Engineer: The site on this leucine-rich repeat domain-containing protein from the Chlorella clade combines a strand edge, greasy side chains and an acidic group, so a binder must replace water around both polar and nonpolar atoms.

The target is: MERAASLPGGILSYVQGPLHYLDLGGIQRCSLADFGGAPELLAGITKLYASHSGLRSVEGLGRLPAVRWLYLDHNRLPEAELLRLPGVLAGVRLEALDVSGNPGCTPEVERRLLASGLLAQAEFFNGRRAPARAGQ

The starting 69-residue minibinder is: MEKLWNIEVILRYKGKNTVIDDRLVSDKDKDRILEEVREEVLKERKEILKLEDAEGYSLIIAAYESESQ

Predicted structure:
């Protein structure tokens, strides 16, 4: 009960079990730092949508050890925050990442993200098929 | 026993959360129904953006496995 109030707007108060899928799109002033309050409810999330959510930081995403599909498009993430993603999500291998529509999403940042371990097995990047890798 | 999933749409407005859609679905239907729900919510988000107080509204989708017996 009390842990349900740890996410933006207390949305977990209605959840009766571990989350699998969460779409926070369109939340104004969304902050992912609140993810730290309910780790057992977040451990099973494989797909997170936080498109158009005014995000300025990727802090908190490390609470999503099972995430494979991550949509952070159309936010306010600068280059420094986007480049934190491989470190914040250490040990995670994404199937899809979308960071398009962020001020930090430059060609250089895209190259660095694609070269990182985070996207080593990715099928999609920014809405397009990522370079295929044999045997993966 | 087949896994069952709750798929919820939650409206947040002025700090209050209200469940406006709550579906109990089979595991084999979960992904299809989630996509349908997401498509409906995306349309509703576009309508919300037309409101004078658009920043005060949020639509959230959550899916979780239902407690089995």
């Amino acid at each position: 009960m009390e842990r349900a109030a740890s996410l933006p707007g207390g949305i977990l108060s209605y959840v009766q079990g571990p989350l699998h899928y969460l779409d926070l799109g369109g939340i104004q002033r969304c902050s992912l730092a609140d993810f730290g309050g309910a780790p057992e409810l977040l451990a099973g999330i494989t797909k997170l949508y936080a498109s158009h959510s005014g995000l300025r930081s990727v802090e908190g995403l490390g609470r999503l050890p099972a995430v494979r599909w991550l949509y952070l498009d159309h936010n306010r993430l600068p280059e420094a925050e986007l480049l934190r993603l491989p470190g914040v999500l250490a040990g995670v291998r994404l199937e899809a990442l979308d960071v398009s529509g962020n001020p930090g999403c430059t060609p250089e940042v895209e190259r660095r993200l694609l070269a990182s371990g985070l996207l080593a097995q990715a099928e999609f990047f920014n809405g397009r098929r990522a370079p295929a890798r044999a045997g993966q | 026993m087949e896994k069952l999933w709750n798929i919820e749409v939650i409206l947040r407005y002025k700090g209050k959360n209200t469940v406006i859609d709550d579906r109990l679905v089979s595991d084999k239907d979960k992904d299809r129904i989630l996509e349908e729900v997401r498509e409906e919510v995306l349309k509703e988000r576009k309508e919300i953006l037309k409101l004078e107080d658009a920043e005060g509204y949020s639509l959230i989708i959550a899916a979780y496995e239902s407690e089995s017996q």

How do they meet?

Analyst: Every structure and binding effect here comes from computation, not experiment. The binder's third strand pairs with the backbone of target His20, Tyr21 and Asp23. Its helix lies over the same stretch, while its second strand meets target Tyr14.

Engineer: E65L replaces a third-strand glutamate that only grazes target Gly17 and Pro18. Does binding get worse or better?

Analyst: Most likely neither, by the prediction, so the start remains the running best. Leucine just brushes target Pro18, apparently finding little to bury. Binder Arg12 loses packing against target Gly9, and binder Asn17 loses its contacts with target Tyr14, without evident cost.

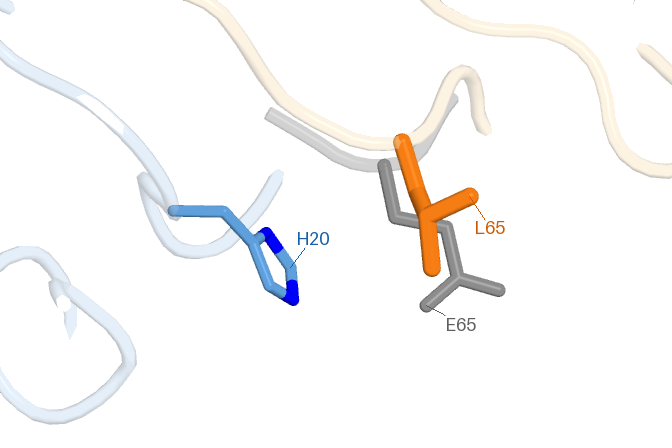
E65L is shown near target His20, with the old side chain gray, the new one orange and target residues blue. Only one of the repeated predictions is pictured each time, with dashes for its possible hydrogen bonds; the text counts only contacts that most of the models share.

Engineer: The next candidate combines T18S and R38M. Binder Thr18, on the second strand, skims target Tyr14, while the helix's Arg38 forms a salt bridge with target Asp23 and rests against target Tyr49. How would you characterise the impact on the bound state?

Analyst: It is predicted to be destabilised, and both mutations are dropped. No reliable pose emerges. Methionine cannot make the salt bridge, a plausible cause, but the two effects are not separated.

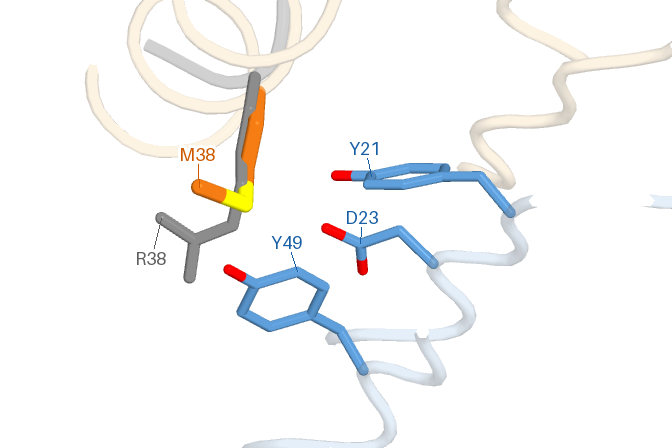
R38M is laid onto the earlier design's pose beside target Tyr21, Asp23 and Tyr49.

Engineer: R38K alone keeps a positive charge at that salt-bridging position. Could it cost the binder some grip?

Analyst: Yes, the predicted grip loosens, so Arg38 stays. The binding geometry is uncertain, but charge alone seems insufficient. Arginine's flat guanidinium may bond to target Asp23 and lie against target Tyr49 in a way lysine cannot.

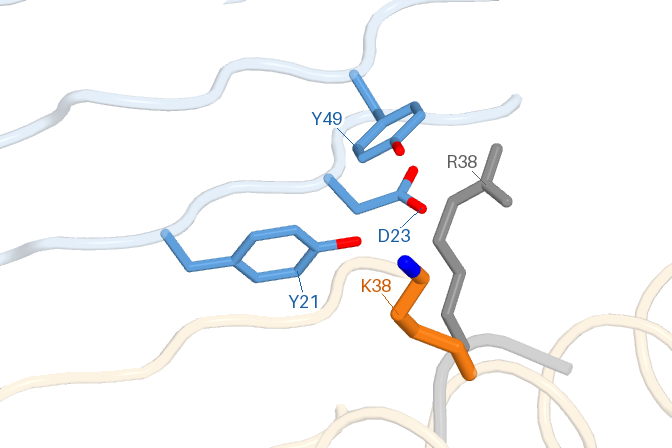
R38K is shown with target Tyr21, Asp23 and Tyr49.

Engineer: A62E changes a third-strand alanine in light contact with target Leu19, Tyr21 and Leu22. Is that favourable for binding?

Analyst: No, it is computed to be unfavourable, and alanine stays. This candidate cannot be placed with confidence. A larger, charged group probably suits those hydrophobic surroundings poorly.

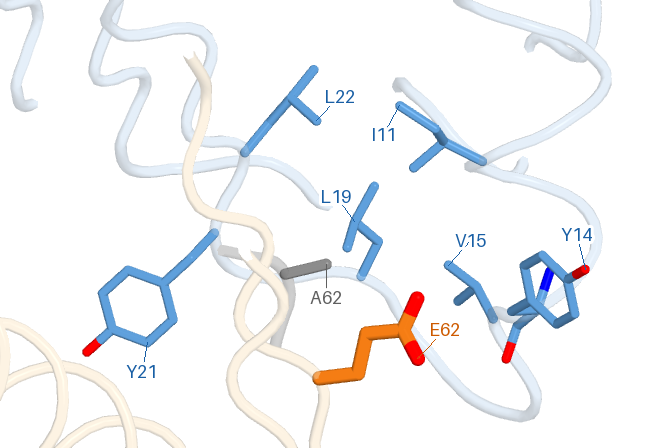
A62E is shown among target Ile11, Tyr14, Val15, Leu19, Tyr21 and Leu22.

Engineer: Lys30, on the binder's helix, has no lasting contact with the target. Does K30Y weaken binding?

Analyst: No, it greatly strengthens predicted binding and joins the running best. Tyr30 lies against target His20 and hydrogen-bonds to it. The gain likely comes from an idle position acquiring both a ring for packing and a hydroxyl for bonding.

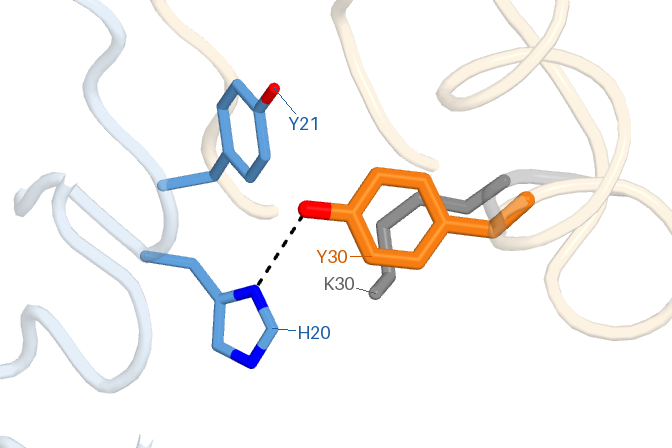
K30Y is shown beside target His20 and Tyr21.

Engineer: Binder Ala63, on the third strand, makes backbone hydrogen bonds with target His20 and Tyr21 and sits against the latter. Does A63T bind less well than the running best?

Analyst: Yes, far less well in the model, so it is discarded. The strand pairing survives, and binder Thr63 and Arg38 both add hydrogen bonds to target Tyr21. However, binder Tyr30 loses its bond to target His20. The branched threonine may crowd that arrangement.

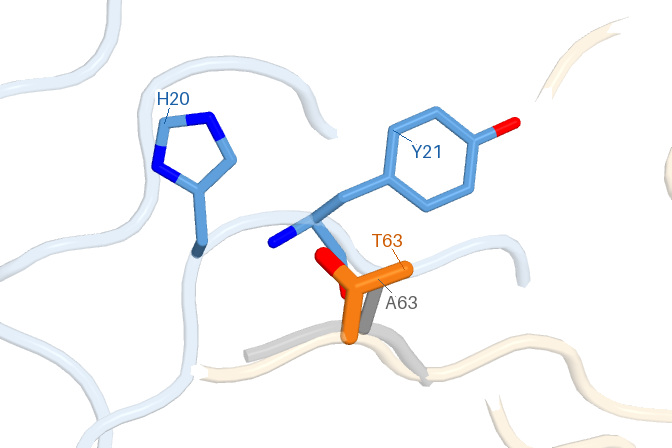
A63T is shown with target His20 and Tyr21.

Engineer: Y30W and I61F come together. Binder Tyr30 engages target His20, while third-strand Ile61 contacts target Tyr21 and Asp23 and pairs with the latter's backbone. Does binding get worse or better?

Analyst: Much worse is the prediction, and neither is kept. There is no dependable pose to inspect. Losing the hydroxyl or forcing in bulkier rings could be responsible, and neither mutation can be singled out.

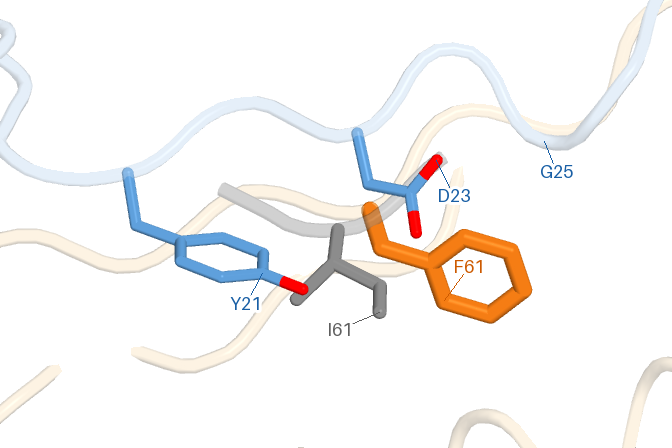
I61F is shown with target Tyr21, Asp23 and Gly25.

Engineer: W5S removes a first-strand tryptophan that leans on target His20. What is the impact on the bound state?

Analyst: The modelled bound state is strongly destabilised, so Trp5 stays. Serine hardly reaches the histidine, and a new backbone bond between binder Glu65 and target Pro18 does not compensate. The broad indole surface probably matters.

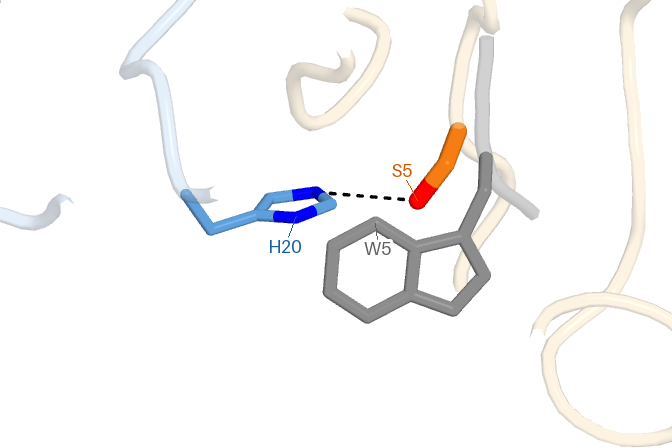
W5S is shown beside target His20.

Engineer: Binder Tyr64, on the third strand, lies across target Val15, Gln16, Gly17 and Leu19. Could Y64H cost some grip?

Analyst: No, the expected grip stays about as before, and the running best keeps tyrosine. Histidine touches that loop only lightly, while binder Ile10 gains packing against target Tyr14. The changes may offset each other, or the position may simply be tolerant.

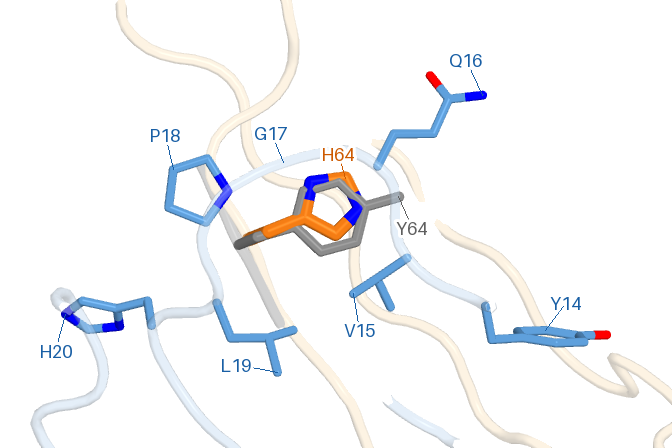
Y64H is shown along the target stretch from Tyr14 to His20.

Engineer: Binder Asn17, on the second strand, rests against target Tyr14 and hydrogen-bonds to it through its backbone. Is N17Y favourable?

Analyst: Yes, it is predicted to be favourable and is carried forward with K30Y. Tyr17 preserves both interactions and also reaches target Leu7 and Gly10. The ring likely helps by covering more of the target's helical surface.

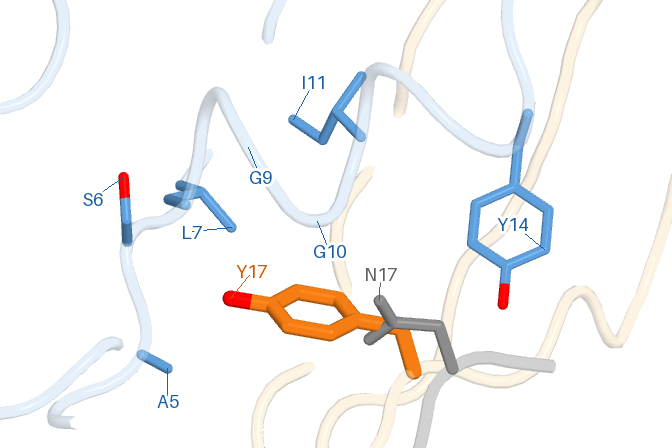
N17Y is shown with target residues including Leu7, Gly10 and Tyr14.

Engineer: Binder Glu65 now just brushes target Pro18. Does E65F weaken binding?

Analyst: Yes, in the prediction it does, so glutamate stays. Phenylalanine makes no more of that proline, and binder Tyr30 loses its packing against target His20. Like leucine, it seems to find little to bury, but its ring may also disturb a nearby contact.

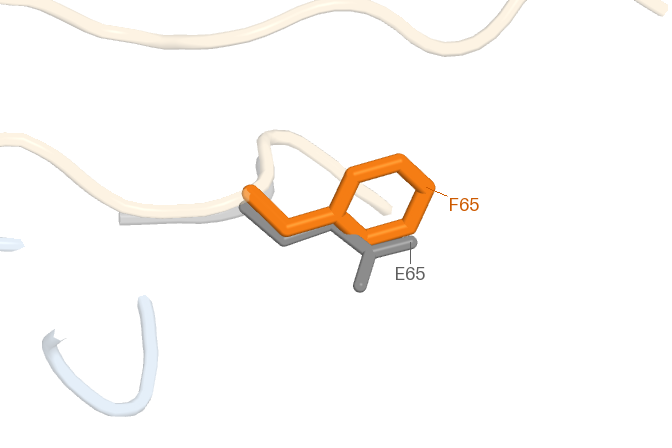
E65F is shown with no target residue close enough to be drawn.

Engineer: Y30A replaces the binder's tyrosine at target His20, and A63M replaces the alanine paired with target His20 and Tyr21. Does this double candidate bind less well than the running best?

Analyst: Yes, it is computed to bind far less well, and both are dropped. Ala30 has no stable target contact, though Met63 keeps its backbone bonds and packing. Binder Arg38 loses its salt bridge, and binder Glu55 its packing against target Gln28. Removing the ring and crowding the strand could both contribute.

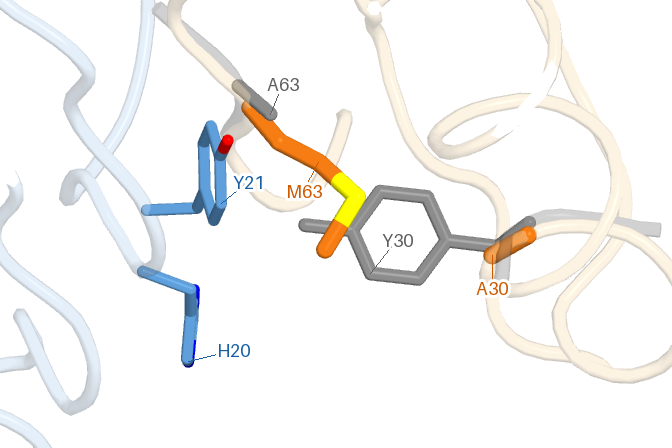
A63M and Y30A are shown with target His20 and Tyr21.

Engineer: V19L changes a second-strand valine lying against target Tyr14, and S58G a third-strand serine lying against target Ile27. Together, do they make binding worse or better?

Analyst: Much better, by the prediction, and both enter the running best. Binder Leu19 still meets Tyr14, while Gly58 scarcely reaches Ile27. Elsewhere, binder Ile10 and Arg12 gain packing against target Tyr14 and Ile27 respectively, and binder Tyr64 bonds to the backbone of target Gln16. The sheet may settle more snugly, but neither mutation can take sole credit.

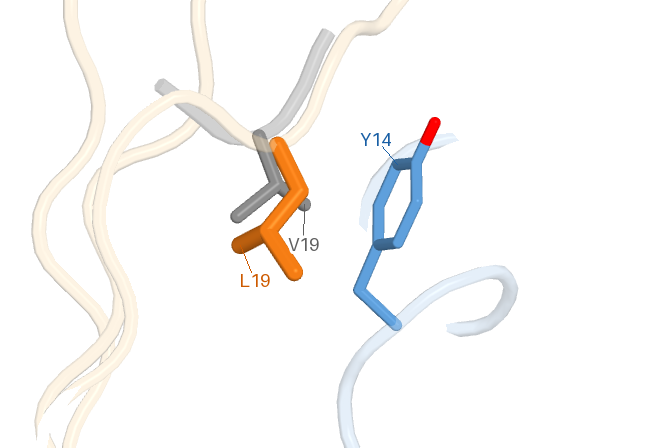
V19L is shown beside target Tyr14.

Engineer: W5N puts an amide where the binder's tryptophan covers target His20. How does the bound state respond?

Analyst: It is destabilised in the model, so Trp5 remains. Asn5 hydrogen-bonds to the histidine, and binder Tyr64 gains contact with target Gly17. As with serine, a small polar group seems unable to replace the ring's packing.

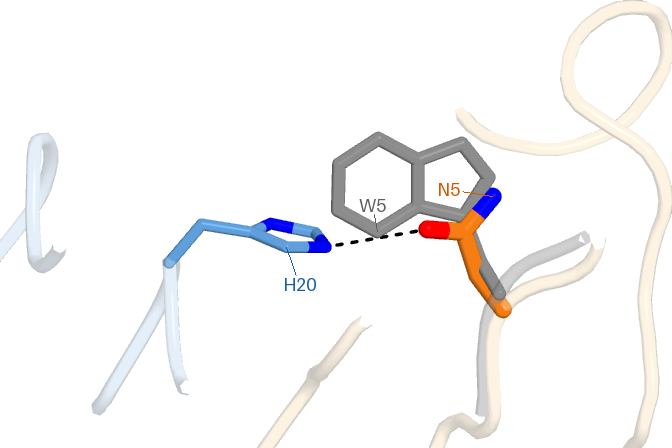
W5N is shown beside target His20.

Engineer: Binder Gly58 only skims target Ile27. Could G58I cost some grip?

Analyst: Yes, the computed grip loosens, and glycine stays. Ile58 packs against target Gly26 and Ile27, and other contacts appear, though binder Tyr17 loses its packing against target Ser6. The contacts do not clearly explain the result. Bulk here might shift how the sheet sits.

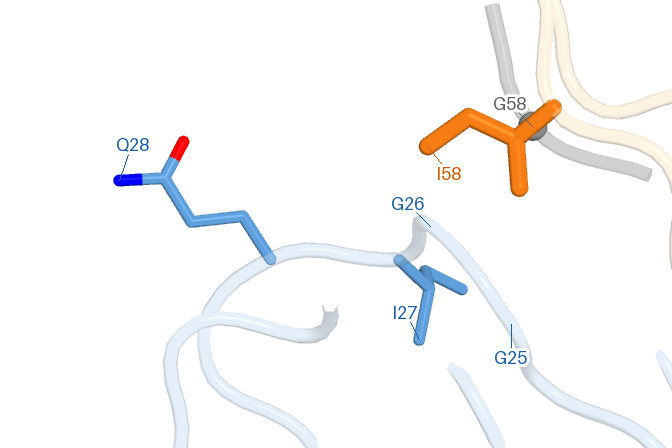
G58I is shown with target Gly25, Gly26, Ile27 and Gln28.

Engineer: Binder Ala62 now lightly touches target Val15, Leu19, Tyr21 and Leu22. Is A62M a favourable change?

Analyst: No, it is predicted to be unfavourable and is not kept. Methionine presses against target Ile11, Val15, Leu19 and Leu22, while binder Tyr17 trades target Ser6, Leu7 and Gly10 for Gly9 and Ile11. Since glutamate also fares worse, size may be the shared problem.

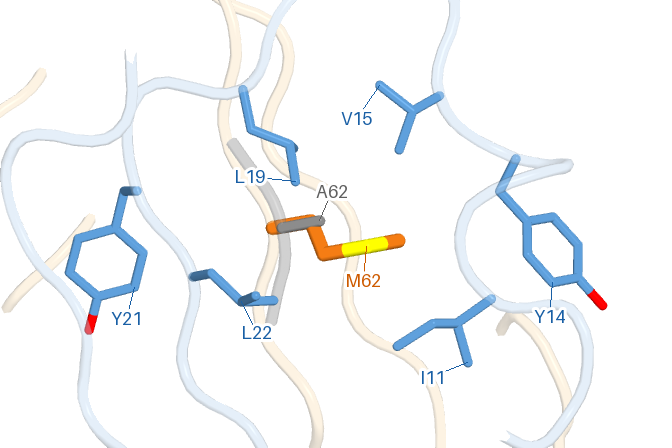
A62M is shown among target Ile11, Tyr14, Val15, Leu19, Tyr21 and Leu22.

Engineer: Which design is best overall?

Analyst: The one carrying N17Y, V19L, K30Y and S58G. It is predicted to bind far better than the start, with a confidently modelled interface.

Its sequence is: MEKLWNIEVILRYKGKYTLIDDRLVSDKDYDRILEEVREEVLKERKEILKLEDAEGYGLIIAAYESESQ

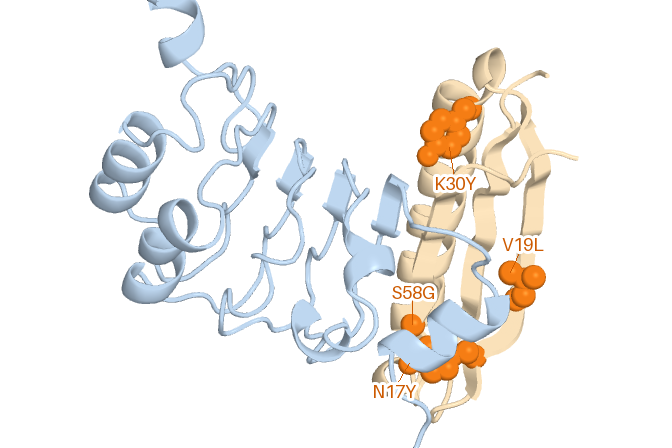
The final complex shows the target in pale blue and the binder in pale orange, with side chains that differ from the start as orange spheres.

Engineer: What does this target want from a binder?

Analyst: The predictions favour a strand that pairs with the target's edge through binder Ile61 and Ala63, with hydrophobic Ile60 against target Ile11, Leu24 and Ile27. Target His20 is best served by two aromatics, binder Trp5 and Tyr30, the latter also supplying a hydrogen bond. Binder Leu34 covers target Tyr21, and binder Arg38 and Arg45 form salt bridges with target Asp23. Around target Tyr14, the favoured design packs binder Ile10, Tyr17 and Leu19, although the benefit of Leu19 is seen only together with Gly58.

On the binder, the predictions favour keeping positions 58, 62 and 63 small, even where larger side chains add contacts. They argue against small polar residues at 5 and lysine at 38. Position 64 tolerates histidine, while the hydrophobic replacements at 65 bring no gain.